Fitting a nanobody to a plasmid stabilization system protein

The chemical problem at this site is a mixed surface. Phenylalanines and leucines lie among lysines, arginines and amides, mostly on helices, so a binder has to cover greasy patches without stranding the polar groups beside them. The target is a plasmid stabilization system protein from Bacteria candidate phyla, possibly just one domain of it, and the binder is a nanobody. Every structure here is computed, and every gain, loss or draw is an estimate rather than a measurement.

Target sequence: MKIVESHKFRKSFNSLDISVKRKTQKQFNLFLQNVFHPSLNTEKLEPKNKNIWSFRIDKNFRVIFTFTDKEKIYILDIGPHNIYKKIK

Starting nanobody: QVQLVESGGGLVQAGGSLRLSCAASGLSDNVLAMGWFRQAPGKEREFVAAIGLFDLITYADSVKGRFTISRDNSKNTQYLQMNSLKPEDTAVYYCAAKEYKPGIPPDVYNYWGQGTQVTVSS

Numbering runs sequentially along each chain, not by an antibody scheme. At the start, the binder's CDR2 sets F54 against target I3, E5, F9, F13 and F28, and L56 against target K21, R22 and Q25. Binder D29 and D55 form salt bridges with target K2 and R10, while CDR3 touches target N29, L32 and Q33. Mutations are always in the binder, and each mutant is built on and compared with the best design so far.

N30→Q + G52→S + L56→Y is predicted to be severely damaging. No reliable bound arrangement emerges. Binder N30 and G52 originally only graze the target, whereas L56 lies against target K21, R22 and Q25. Extra bulk in CDR2 may not fit there, but no single mutation can be blamed.

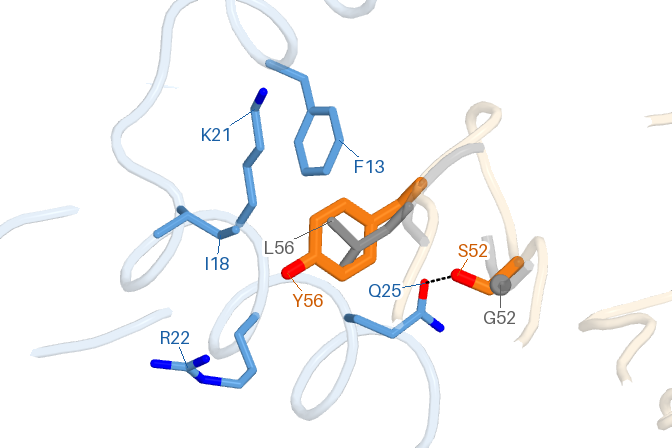
L56→Y and G52→S near target K21, R22 and Q25, with old side chains gray, new ones orange and target residues blue. In every panel, a dashed line is a polar contact in that particular model; a bond that most other predictions lack is treated as absent in the text.

T58→D + Y100→A is predicted to be advantageous, and becomes the best design so far. In CDR2, a threonine with no steady contact becomes a carboxylate paired with target R22. In CDR3, alanine keeps the tyrosine's contact with target L32 but gives up Q33, and binder L53 now reaches target F28. The charge pair and a closer fit could both contribute.

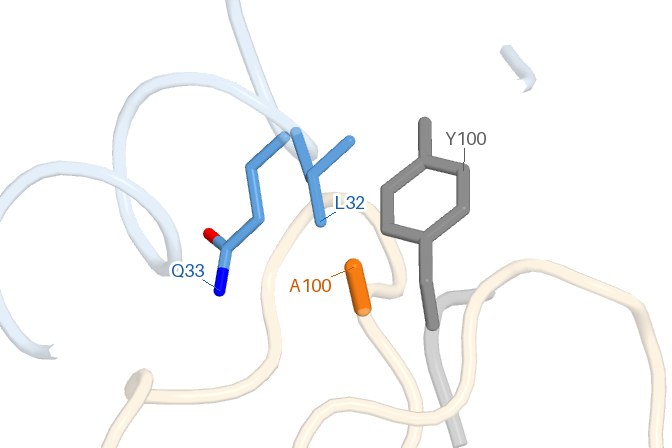
Y100→A beside target L32 and Q33.

With L32→Y + F54→P, the prediction is heavy damage. The CDR1 tyrosine adds a hydrogen bond to target N29, but proline loses the phenylalanine's contacts with target I3 and E5, and the salt bridge to target K2 breaks. Proline probably fills the aromatic patch poorly and may distort CDR2.

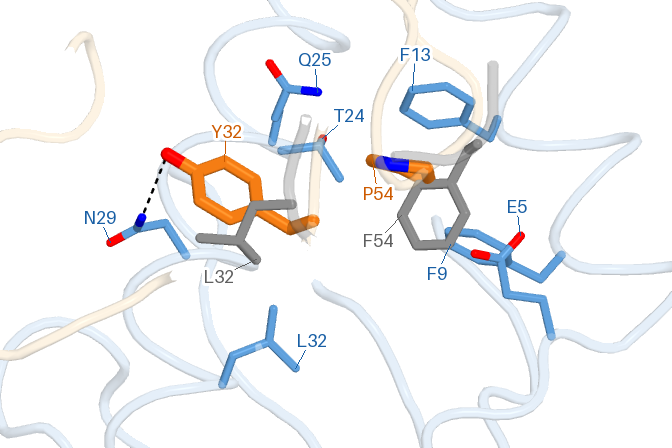
F54→P and L32→Y with target F9, F13, N29 and L32.

D29→Q + D55→W + D58→E comes out as damaging in the prediction. Glutamate preserves the pairing with target R22, but glutamine and tryptophan only brush target K2 and R10, where the aspartates had salt bridges. Removing both acids from a basic surface is a plausible cost.

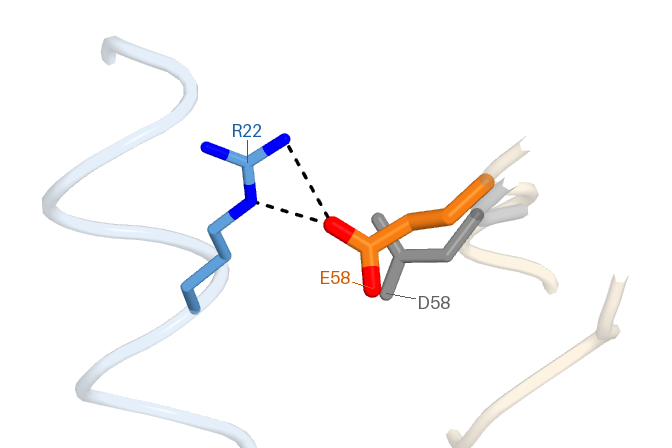
D58→E next to target R22.

P106→F is predicted to be strongly advantageous and is carried forward. This CDR3 proline touched only target N29, while the ring also covers Q25 and K26 on the same helix. Binder A100 and P102 gain contacts with target N29 and Q33, and F54 with target R10. Broader packing apparently outweighs losing the salt bridge to target K2.

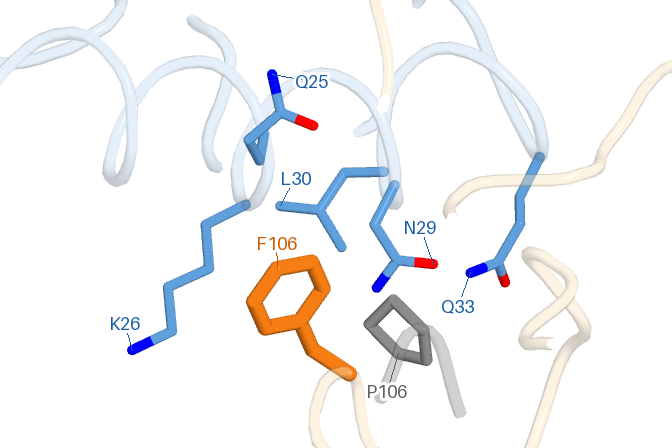
P106→F along target Q25, K26 and N29.

For G52→H + N110→Q, the computed effect is damaging. Position 110 makes no steady contact either way. Histidine presses on target Q25, which glycine hardly touched, and the hydrogen bond from the binder's L53 backbone to Q25 disappears. The added side chain may push CDR2 out of place.

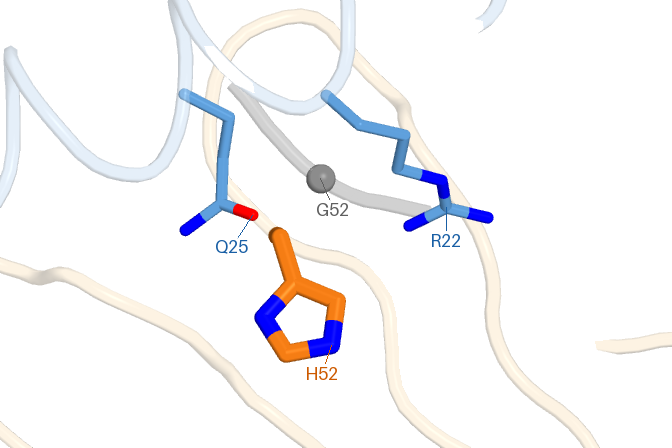
G52→H near target R22 and Q25.

Severe damage is predicted for F54→L + F106→Y. Leucine still meets target F9, F13 and F28, but shifts from I3 and E5 toward T24 and Q25. Tyrosine holds none of the contacts that binder F106 had, perhaps because its hydroxyl is hard to accommodate. Either mutation could be responsible.

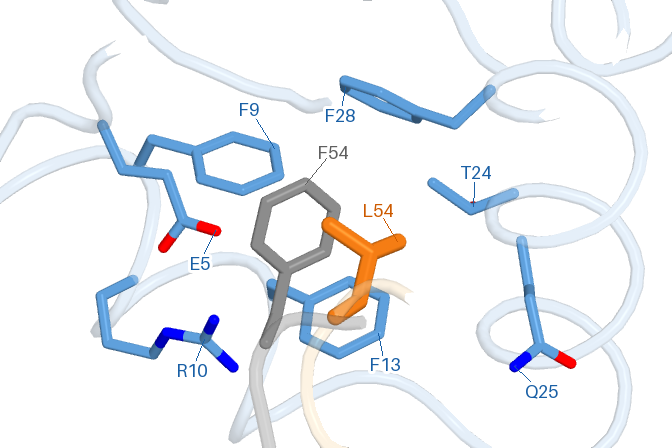
F54→L among target F9, F13, T24 and F28.

F54→Y + L56→N is likewise expected to be very damaging. The model finds no dependable placement for the binder. Both original residues lay against target F13, so adding a hydroxyl to one and turning the other into an amide may put polar groups where they lack partners.

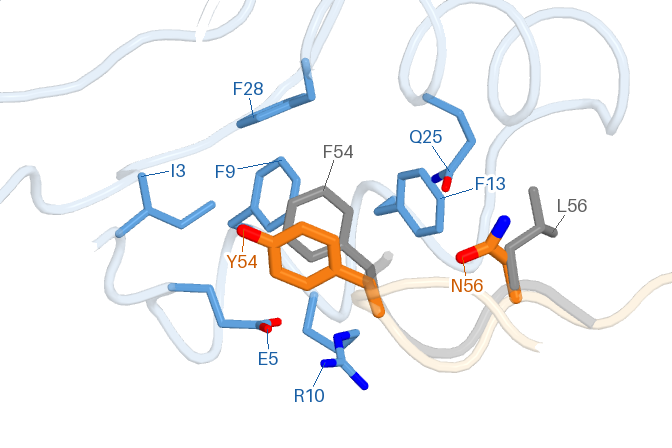
F54→Y and L56→N overlaid on the earlier design's pose, with target F9, F13 and F28.

On its own, F106→T is predicted to be damaging. Threonine keeps target N29 but loses Q25 and K26, and neighboring CDR3 contacts fall away, although the salt bridge to target K2 returns. A small polar side chain seems a poor cover for this stretch of helix.

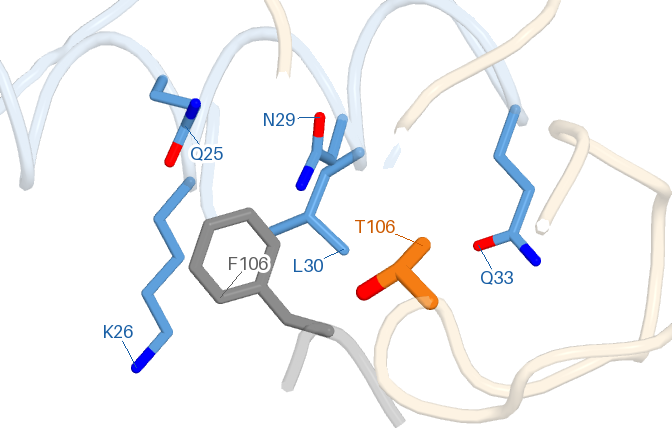
F106→T facing target Q25, K26 and N29.

A100→T + K101→P brings a large predicted loss and counts as damaging. Threonine touches target Q33 instead of the N29 and L32 that alanine reached, and proline loses the lysine's faint contacts. A branched residue followed by a rigid one may reshape CDR3.

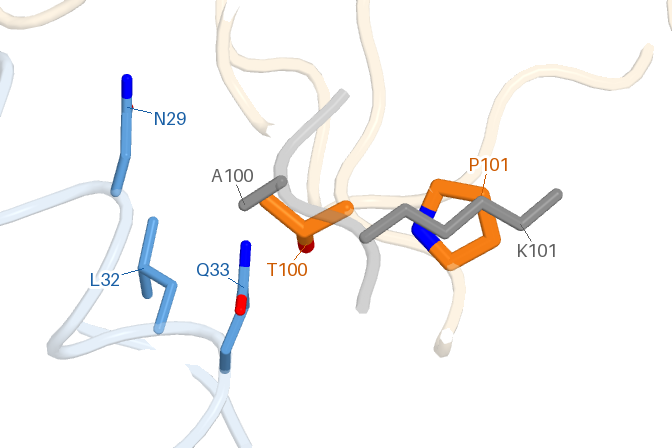
A100→T and K101→P near target N29, L32 and Q33.

L53→M + L56→I + K101→Y is predicted to be badly damaging. Isoleucine keeps the leucine's partners, and tyrosine, like lysine, scarcely meets the target. Methionine adds target L32, but the backbone hydrogen bond to target Q25 is gone, and binder F54 loses target I3 and R10. CDR2 appears sensitive even to conservative swaps, though their shares cannot be separated.

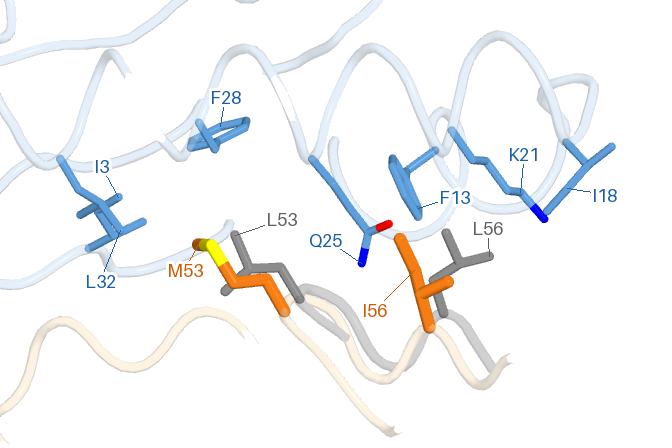
L56→I and L53→M with target F13, K21, Q25 and F28.

N30→Y + D58→E is predicted to be tolerated, with no clear change, so it is not kept. Tyrosine turns glancing CDR1 contacts into packing on target L32 and a hydrogen bond to the backbone of target M1, without evident benefit. Glutamate pairs with target R22 as aspartate did, suggesting that either acid can serve.

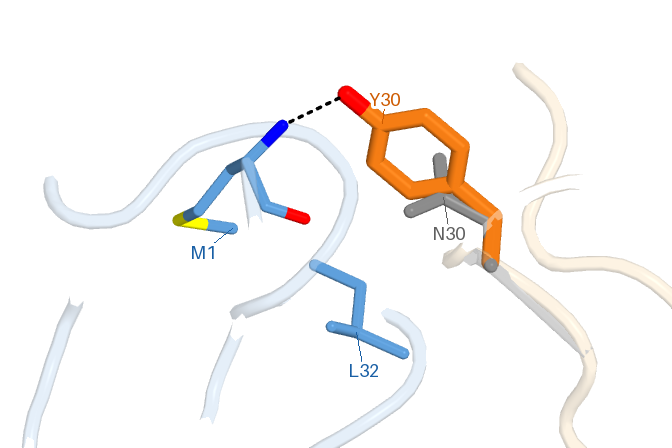
N30→Y beside target M1 and L32.

The prediction for F54→L + A100→L is sharply damaging. Leucine at 54 again trades target I3 and E5 for T24 and Q25. Leucine at 100 keeps target L32 but loses N29, and binder F106 leaves target Q25. The first may underfill its patch while the second crowds CDR3.

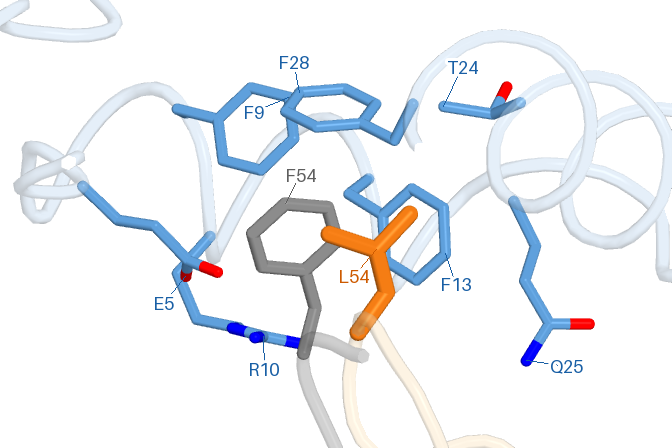
F54→L with target E5, F9, F13 and F28.

P102→S + F106→R is computed to be highly damaging. Serine retains only a trace of the proline's contact with target Q33. Arginine replaces the ring's packing with a positive charge close to target K26, so repulsion probably adds to the lost coverage.

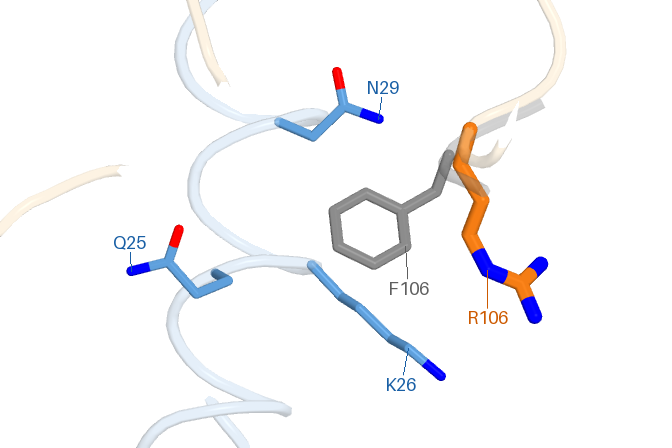
F106→R near target Q25, K26 and N29.

L53→W alone is predicted to be severely damaging. No credible complex is obtained. Leucine rested on target F28 with its backbone bonded to target Q25, and the much larger indole presumably cannot fit that arrangement.

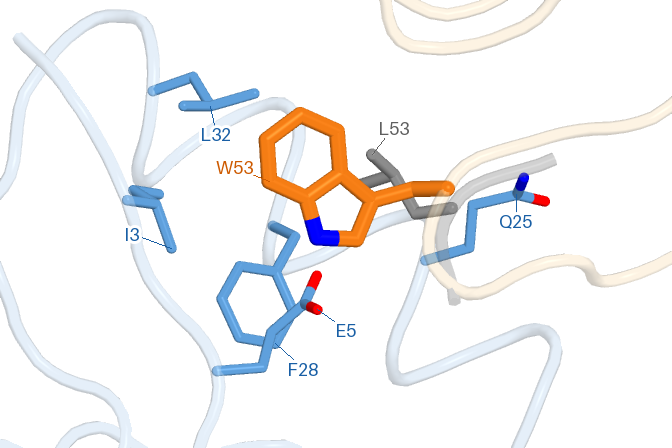
L53→W near target Q25, F28 and L32.

Predictions make F54→H + F106→M strongly damaging. Histidine hydrogen bonds to target E5 and keeps the aromatic neighbors, but loses target I3 and R10. Methionine slides from target Q25 and K26 toward L30 and Q33. The backbone bond to target Q25 and the salt bridge to R10 also vanish, suggesting that the new polar contact cannot make up for a disturbed CDR2.

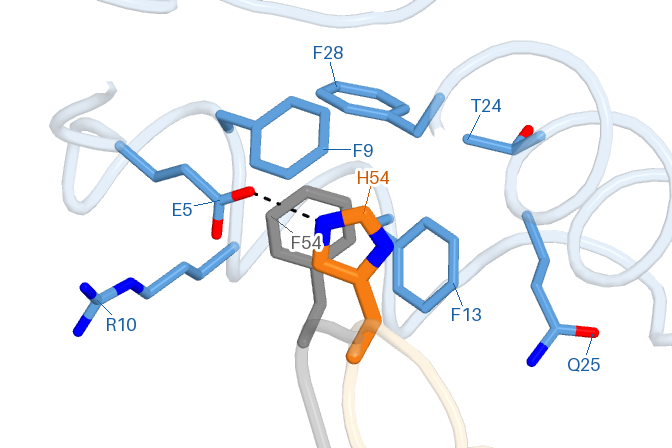
F54→H among target E5, F9, F13 and F28.

D55→S is expected to be tolerated, about level with the best design so far, which stays. A hydrogen bond to target R10 replaces the salt bridge, and binder F54 loses its contact with that arginine. A small polar partner seems sufficient here.

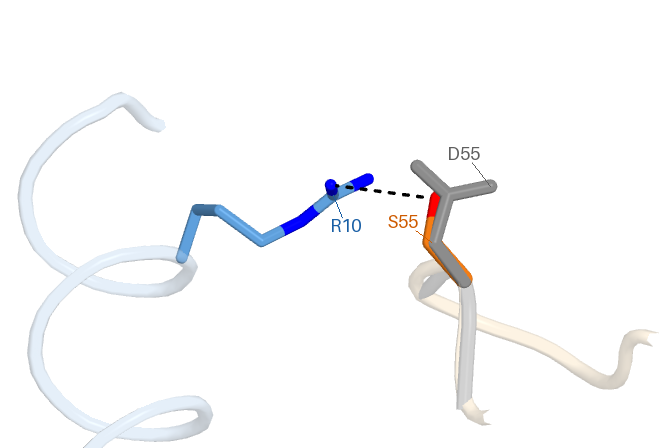
D55→S next to target R10.

D29→G + L53→F is predicted to do major damage. Glycine gives up the contact with target K2. Phenylalanine keeps target F28 and the backbone bond to Q25 and adds I3 and L32, but binder F54 loses target I3 and R10. The adjacent rings may compete for space, or glycine may loosen CDR1.

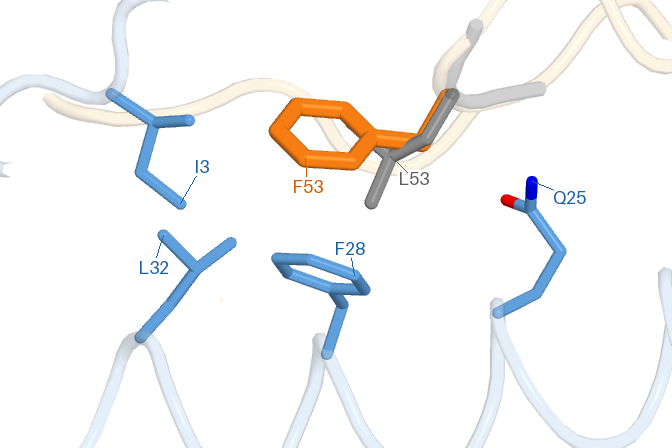
L53→F with target I3, Q25, F28 and L32.

L32→V + I104→V + F106→V is predicted to be advantageous and is kept. Valine 32 touches target N29 as leucine did. Valine 106 keeps target K26 and N29 and exchanges Q25 for L30. The binder's backbone at G103 and at position 104, previously without steady contact, now hydrogen bonds to target Q33, and binder D107 forms a salt bridge with target K26. Smaller side chains may let CDR3 settle closer, though no one valine can take the credit.

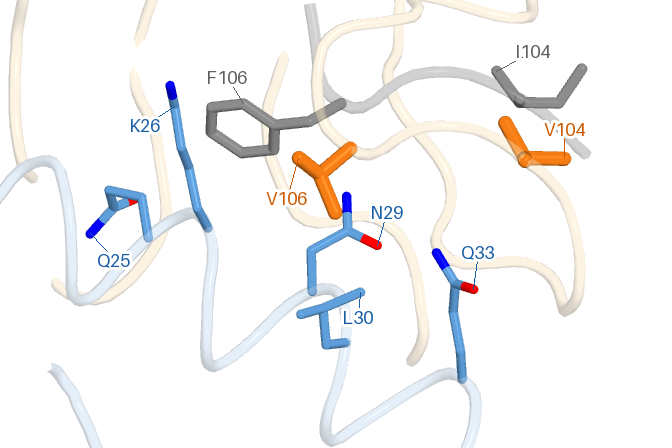
F106→V and I104→V along target K26, N29, L30 and Q33.

That mutant is the best design overall, predicted to be far better than the start, with a confidently modelled interface. Relative to the start it carries L32→V + T58→D + Y100→A + I104→V + P106→V.

Final nanobody: QVQLVESGGGLVQAGGSLRLSCAASGLSDNVVAMGWFRQAPGKEREFVAAIGLFDLIDYADSVKGRFTISRDNSKNTQYLQMNSLKPEDTAVYYCAAKEAKPGVPVDVYNYWGQGTQVTVSS

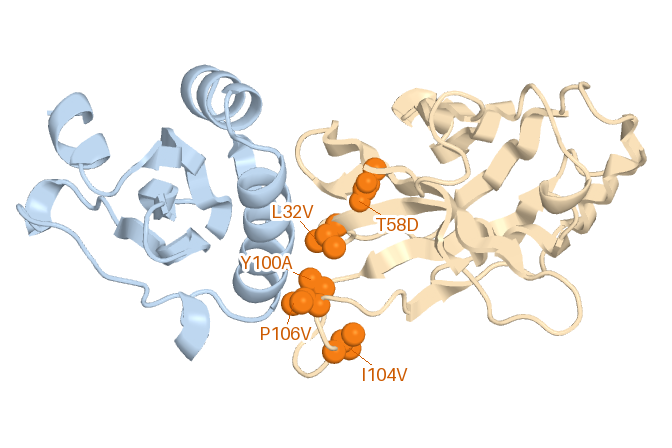
The whole final complex, with the target pale blue, the binder pale orange and side chains that differ from the start as orange spheres.

The predictions favor a CDR2 with phenylalanine at 54 against target F9, F13 and F28, flanked by leucines at 53 and 56, with glycine at 52 and the backbone bond to target Q25 intact. Every mutant altering these positions fares worse, although only L53→W was tried alone. Around that core, they favor an acid at binder 58 for target R22, and aspartate or serine at 55 for target R10.

In CDR3, they favor alanine at 100 and a nonpolar residue at 106 over target K26 and N29, either phenylalanine or, alongside the other valine mutations, valine. The best model also offers backbone hydrogen bonds to target Q33 and binder D107 to target K26. What they suggest avoiding is extra bulk at binder 52 and 53, polar replacements at 54 and 106, and positive charge facing target K26.